Engineer: The binder covers a helical patch of a phage tail assembly protein, where aromatic side chains lie among charged ones.

The target sequence is MKKELMIKSGVTTMKTIDGESFNLTLNFRYLYELRNKNKEQYDKYFAVLENGIQELFDSTTILYTAYSCACLMEEKEIIPYEEFLEKLQPDSGLISKTAMELIRPKKK

The starting minibinder is NKEKEKEIKNLVEFFEEMIVRAYKKQGKELSEKEKKEIAKKIKEFIKKKEFKKLKEFLRSNIPGSSGIELYLQLLEQAVKFVKEKFKKQ

Computed backbone of the complex, before any changes:
């Protein structure tokens, strides 16, 4: 129940070029778990938060972090970053928009 | 118990890192003594379930800089997570 409730909150999907989809979340529980399991990836993400999105690779860092968190939530294997990039739609506007929506402060 | 202590240790390290990185962004390197003192206070606030004081302490130890809104959002999410996790224990 608690795990299912957290899964419903803050999860978004993004279609891949092969017709599948990535689940994306930055829910703190899984972001914290990612930090414990892959500090290097967490640090890259945190650097983007500190500096803001400056270029496309900042956006893909956010997306890969959110993908990784969703994998932890679903207890799935996290594919390597390069493979993740190969599956993304080659649409820089969609990539940037999705990344911005993931990190945008939530309405109160 | 061991799981609770390990969890508290990991959370203390998380919050300490946030403070250390905030100071570093402002050009200040905290000493090991200062880091230990910060970690001790965070640990005490968590163990005593003083989450309002924890939030205030964290906010007061993140030096003001423009563009840290996402940083503060992450901090608030983290404190909320800690409060919910240890409120049930």
């Amino acid at each position: 129940m608690k795990k299912e409730l957290m899964i419903k909150s803050g999860v978004t999907t993004m279609k891949t070029i092969d017709g599948e989809s990535f689940n994306l979340t930055l829910n703190f529980r899984y972001l914290y778990e990612l930090r414990n399991k892959n500090k290097e990836q967490y640090d890259k993400y945190f650097a983007v938060l500190e500096n803001g999105i400056q270029e496309l690779f900042d956006s893909t860092t956010i997306l890969y972090t959110a993908y990784s968190c969703a994998c932890l939530m679903e207890e799935k294997e996290i594919i390597p970053y390069e493979e993740f990039l190969e599956k993304l739609q080659p649409d820089s506007g969609l990539i940037s928009k999705t990344a911005m929506e993931l990190i945008r402060p939530k309405k109160k | 118990n061991k799981e609770k202590e390990k969890e508290i240790k990991n959370l203390v390290e998380f919050f300490e890192e946030m403070i250390v990185r905030a100071y570093k962004k402002q050009g200040k390197e905290l000493s090991e003594k200062e880091k230990k003192e910060i970690a001790k206070k965070i640990k005490e606030f968590i163990k005593k379930k003083e989450f309002k004081k924890l939030k205030e302490f964290l906010r007061s130890n993140i030096p003001g800089s423009s563009g840290i809104e996402l940083y503060l959002q992450l901090l608030e999410q983290a404190v909320k997570f800690v409060k919910e996790k240890f409120k049930k224990q």

How do they meet?

Analyst: Binder helices 1 and 4 cover the target's F28, Y32 and F46, with salt bridges to its R35, K39, D43 and E50. All structures and outcomes here are computed, so experiments might show something different. Each variant is compared with the parent, the best design so far.

Engineer: Is the N10S/K25D/L74F variant a stronger binder?

Analyst: No, it's predicted to be far weaker. In the parent, N10 grazes target Y32 and R35, K25 hydrogen-bonds to the target's E50 backbone, and L74 rests against target F28 and F46. Aspartate near E50 could be repelled, but the variant has no reliable placement, so the cause stays open.

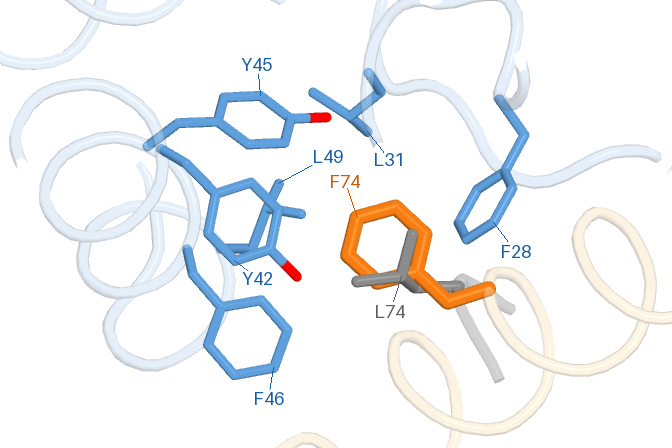
L74F is shown with the old side chain gray, the new one orange, and target F28, L31, Y42, Y45, F46 and L49 blue. Each close-up shows one of several predicted models, with close polar atoms joined by dashes; the text counts only contacts that most of the models share.

Engineer: Is N10Q something I'd regret ordering?

Analyst: Not really; predicted binding is about unchanged. The longer amide on helix 1 still only brushes target Y32 and R35, and now N36. The parent stays.

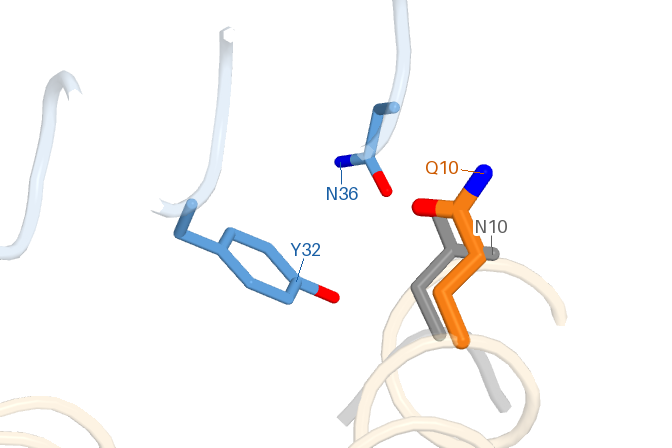
N10Q is shown with target Y32 and N36.

Engineer: Does L11F bind better or worse than the parent?

Analyst: Better; predicted binding improves. Both side chains lie against target Y32 from helix 1, though leucine's backbone hydrogen bond to it is missing in this model of the variant. An aromatic ring plausibly suits the tyrosine better. L11F is carried forward.

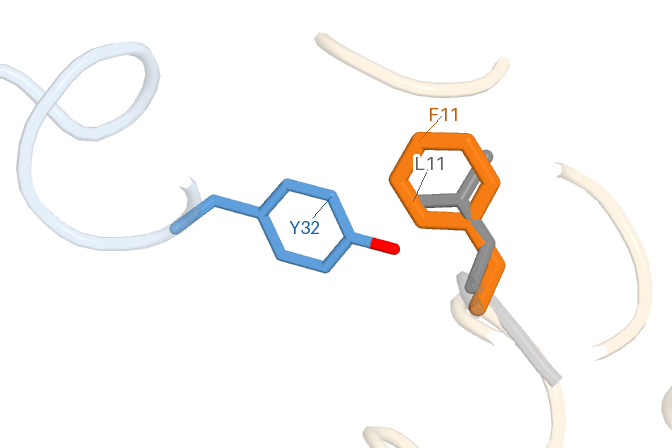
L11F is shown with target Y32.

Engineer: Is E13D/G67Q a stronger binder?

Analyst: Yes, it's modelled as stronger. Binder position 13 skims target R35 either way. On helix 4, glutamine lightly reaches target L49 and E50, where glycine had no steady contact, while binder K25 loses its bond to the E50 backbone. These contacts don't clearly explain the gain, though replacing glycine may steady the helix. Both substitutions are kept.

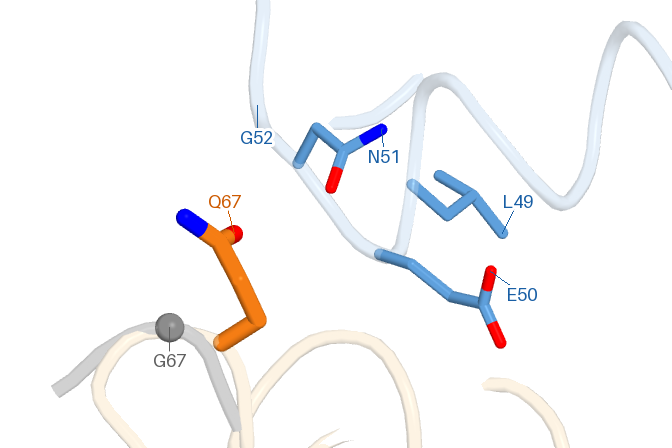
G67Q is shown with target L49, E50, N51 and G52.

Engineer: Would I regret ordering F11H/K25H/L70V?

Analyst: Probably; predicted binding gets far worse. H11 still meets target Y32 but lacks the backbone hydrogen bond F11 makes in this parent. H25 loses lysine's close contact with target E50 and hydrogen bond to N51. Those losses may outweigh V70's closer fit against target L49.

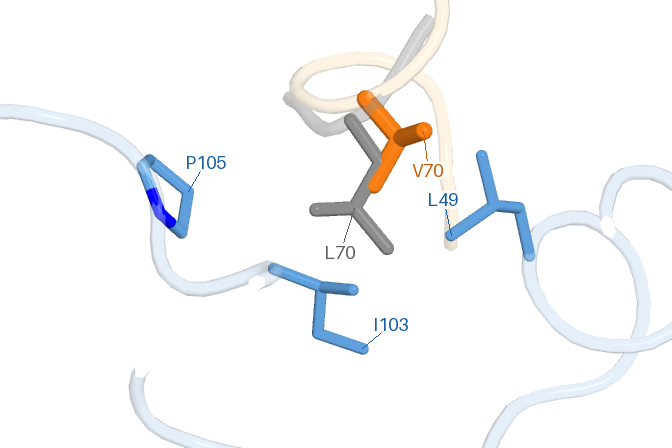
L70V is shown with target L49, I103 and P105.

Engineer: I'm considering F11Y/R21A/L74S. Better or worse?

Analyst: Worse; computed binding drops sharply. Y11 stays against target Y32, but A21 loses the salt bridge to target E50, and S74 barely reaches target F28 and leaves F46. The binder shifts, gaining some packing elsewhere but losing its links to target K39 and N51. Lost charge pairing and hydrophobic cover may both matter.

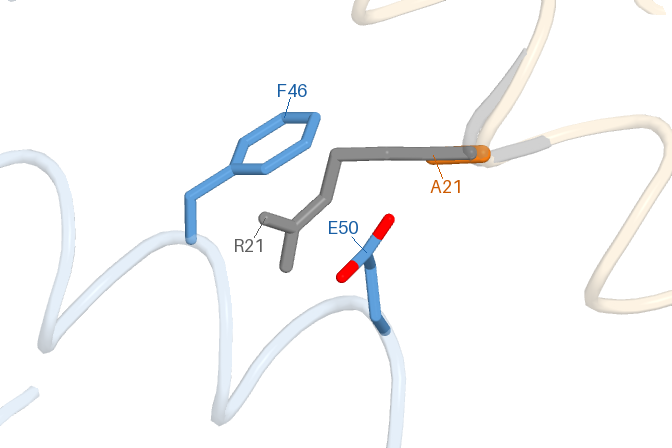
R21A is shown with target F46 and E50, the old binder overlaid on the new pose.

Engineer: Is K25N a stronger binder?

Analyst: No, it's expected to bind about as well. Asparagine trades lysine's packing against target E50 and bond to N51 for a hydrogen bond to E50, apparently an even exchange. K25 stays.

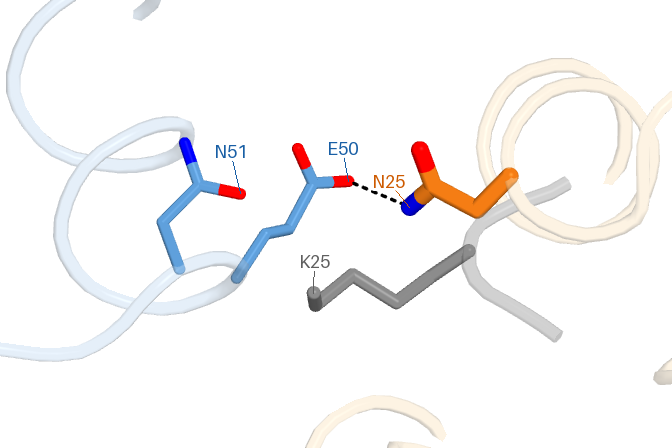
K25N is shown with target E50 and N51.

Engineer: Is F11M/D13S/F81K an order I'd regret?

Analyst: Probably; modelled binding gets much worse. The parent's F11 contacts target Y32, its D13 grazes R35, and its F81 covers target F28, R29 and Y32. The variant can't be placed with confidence. Lysine may sit poorly beside those rings and an arginine, but its effect isn't isolated.

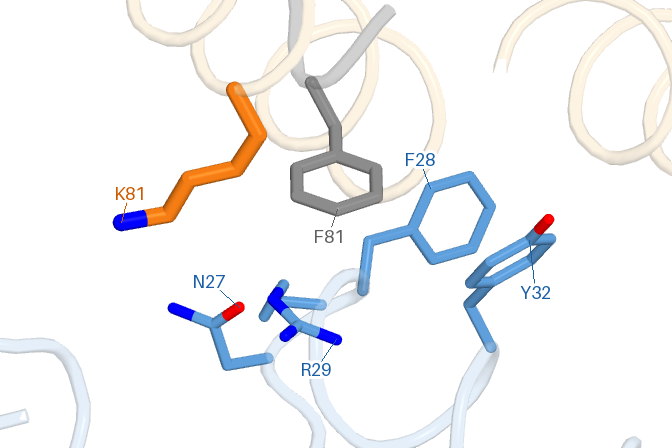
F81K is shown with target N27, F28, R29 and Y32.

Engineer: Does R21M/K25R/Q77E bind better or worse?

Analyst: Far worse, by prediction. No dependable arrangement emerges, so whether R25 keeps lysine's contacts with target E50 and N51 is unknown. Methionine cannot reproduce R21's salt bridge to target E50, and E77 puts charge where glutamine met target F28; either could hurt.

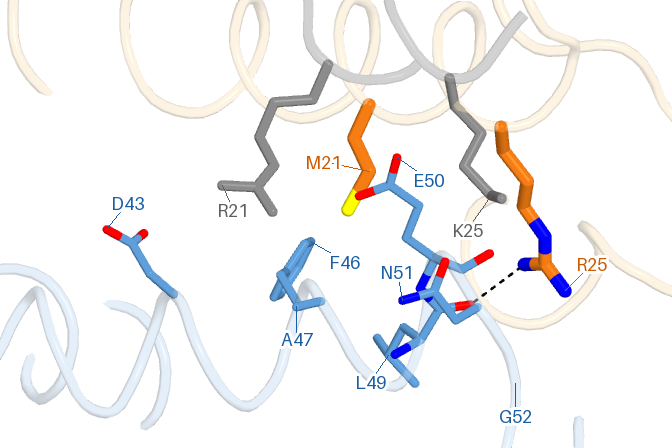
R21M/K25R is shown with target D43, F46, A47, L49, E50, N51 and G52.

Engineer: Is F11A/M18S/L70H stronger?

Analyst: No, it's predicted to be much weaker. A11 keeps only the backbone bond to target Y32, and S18 scarcely reaches target F46, which methionine covered. H70 settles against target L49 and I103, bonding to the latter's backbone, while binder Y71 loses its bond to target E50. Uncovering the aromatic rings is a plausible cost.

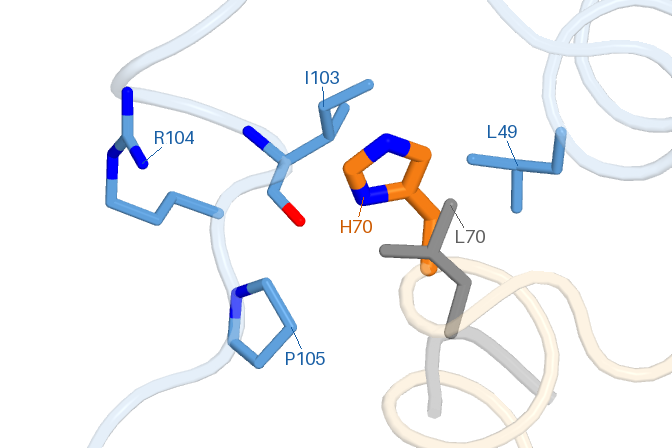
L70H is shown with target L49, I103, R104 and P105.

Engineer: Would I regret E17M/Y71F/Q77W?

Analyst: Probably; expected binding falls steeply. The substitutions remove the carboxylate that pairs with target R35 and K39 and the hydroxyl available to target E50, and add bulk by target F28. Without a trustworthy bound structure, these remain candidate causes.

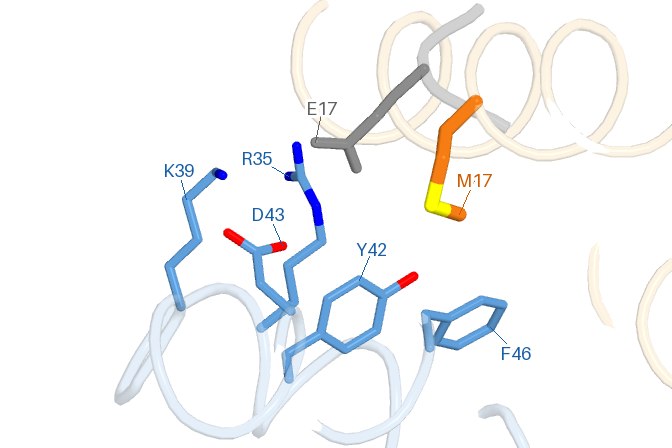
E17M is shown with target R35, K39, Y42, D43 and F46.

Engineer: I'm deciding on N10Q/Q77L. Better or worse than the parent?

Analyst: Worse; predicted binding drops. Q10 only brushes target Y32 and N36, and L77 lies against target F28 as glutamine did. Binder D13 even gains a salt bridge to target R35, so the contacts don't explain the decline.

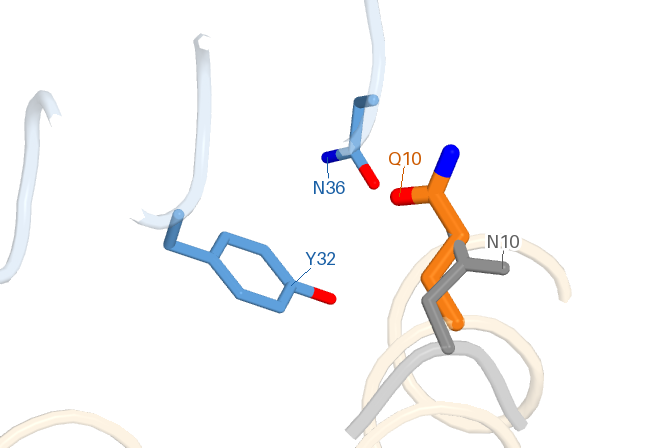
N10Q is shown with target Y32 and N36.

Engineer: Is L74F/Q77L/F81L a stronger binder?

Analyst: Yes, far stronger in the prediction. On helix 4, F74 keeps leucine's contacts with target F28 and F46 and extends to L31, Y42 and L49. L77 still meets target F28, and L81 target F28, R29 and Y32. Binder L70 gains target F46 and E50, and binder E84 pairs with target R29. Fuller hydrophobic packing is a likely reason, but L74F and Q77L each appeared in losing variants, so credit goes to the combination, which becomes the parent.

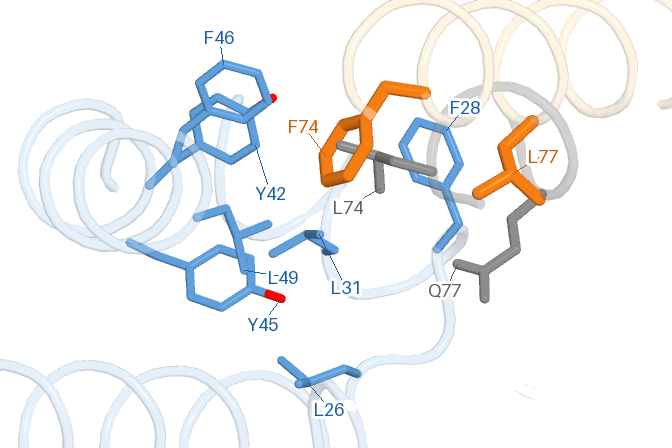
L74F/Q77L is shown with target L26, F28, L31, Y42, Y45, F46 and L49.

Engineer: Would I regret ordering E17D?

Analyst: Not really; computed binding is much the same. The shorter acid still pairs with target R35 and K39 and remains near the like-charged D43. Binder R21 gains a salt bridge to that aspartate without evident benefit. E17 stays.

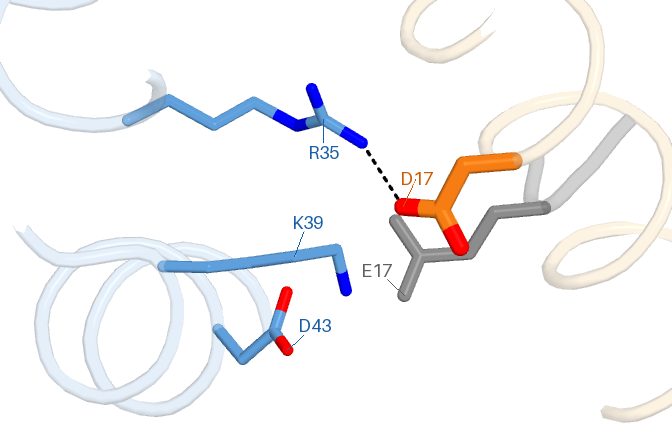
E17D is shown with target R35, K39 and D43.

Engineer: Does Q73R bind better or worse?

Analyst: Neither; it's predicted to be about the same. Neither side chain at this helix 4 position holds a steady target contact, which may explain the indifference. Q73 stays.

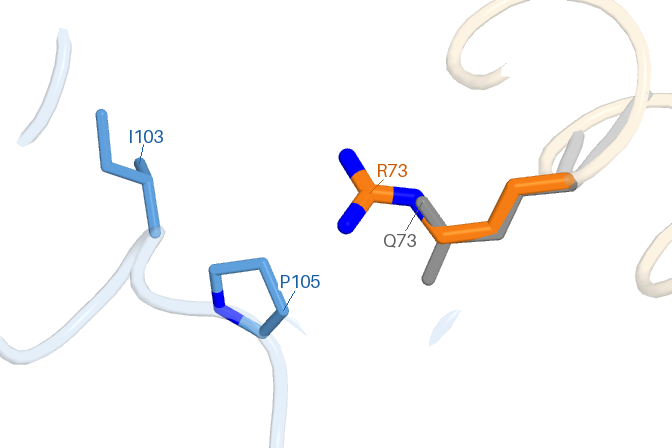
Q73R is shown with target I103 and P105.

Engineer: Is Y71N stronger?

Analyst: No, it's modelled as far weaker. Tyrosine on helix 4 lies against target F46 and E50 and hydrogen-bonds to E50, whereas asparagine only grazes F46. Binder K25 also loses its bond to target N51. This lone substitution suggests that a short amide cannot replace tyrosine's ring and reach.

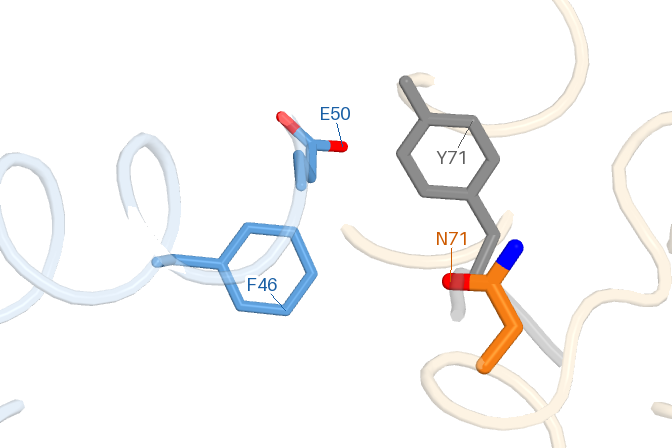
Y71N is shown with target F46 and E50.

Engineer: Which design is best overall?

Analyst: The one carrying L11F/E13D/G67Q/L74F/Q77L/F81L, predicted to bind far better than the start, with a confidently modelled interface.

Its sequence is NKEKEKEIKNFVDFFEEMIVRAYKKQGKELSEKEKKEIAKKIKEFIKKKEFKKLKEFLRSNIPGSSQIELYLQFLELAVKLVKEKFKKQ

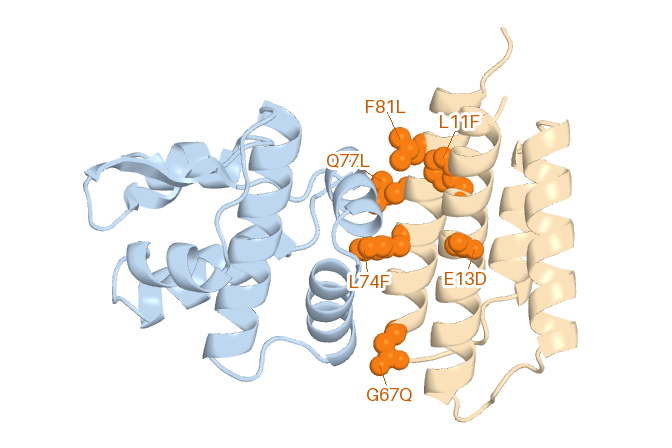
The final complex shows the target in pale blue, the binder in pale orange, and side chains changed from the start as orange spheres.

Engineer: What does this target want from a binder?

Analyst: The predictions favor hydrophobic cover for its aromatic patch. Binder F11 and F14 meet target Y32, and binder M18, L70 and Y71 meet target F46. Binder F74 spans target F28 and F46, with L77, A78 and L81 around that F28. Single substitutions directly support phenylalanine at 11 and tyrosine at 71.

Around the patch, they favor complementary polar groups: either acid at binder 17 for target R35 and K39, arginine at 21 for target E50, and lysine or asparagine at 25 for target E50 or N51. They argue against a short amide at 71 and, less certainly because the substitutions came in groups, against small residues at 11, 18 or 74, charges at 77 or 81, and losing the salt bridges from 17 and 21.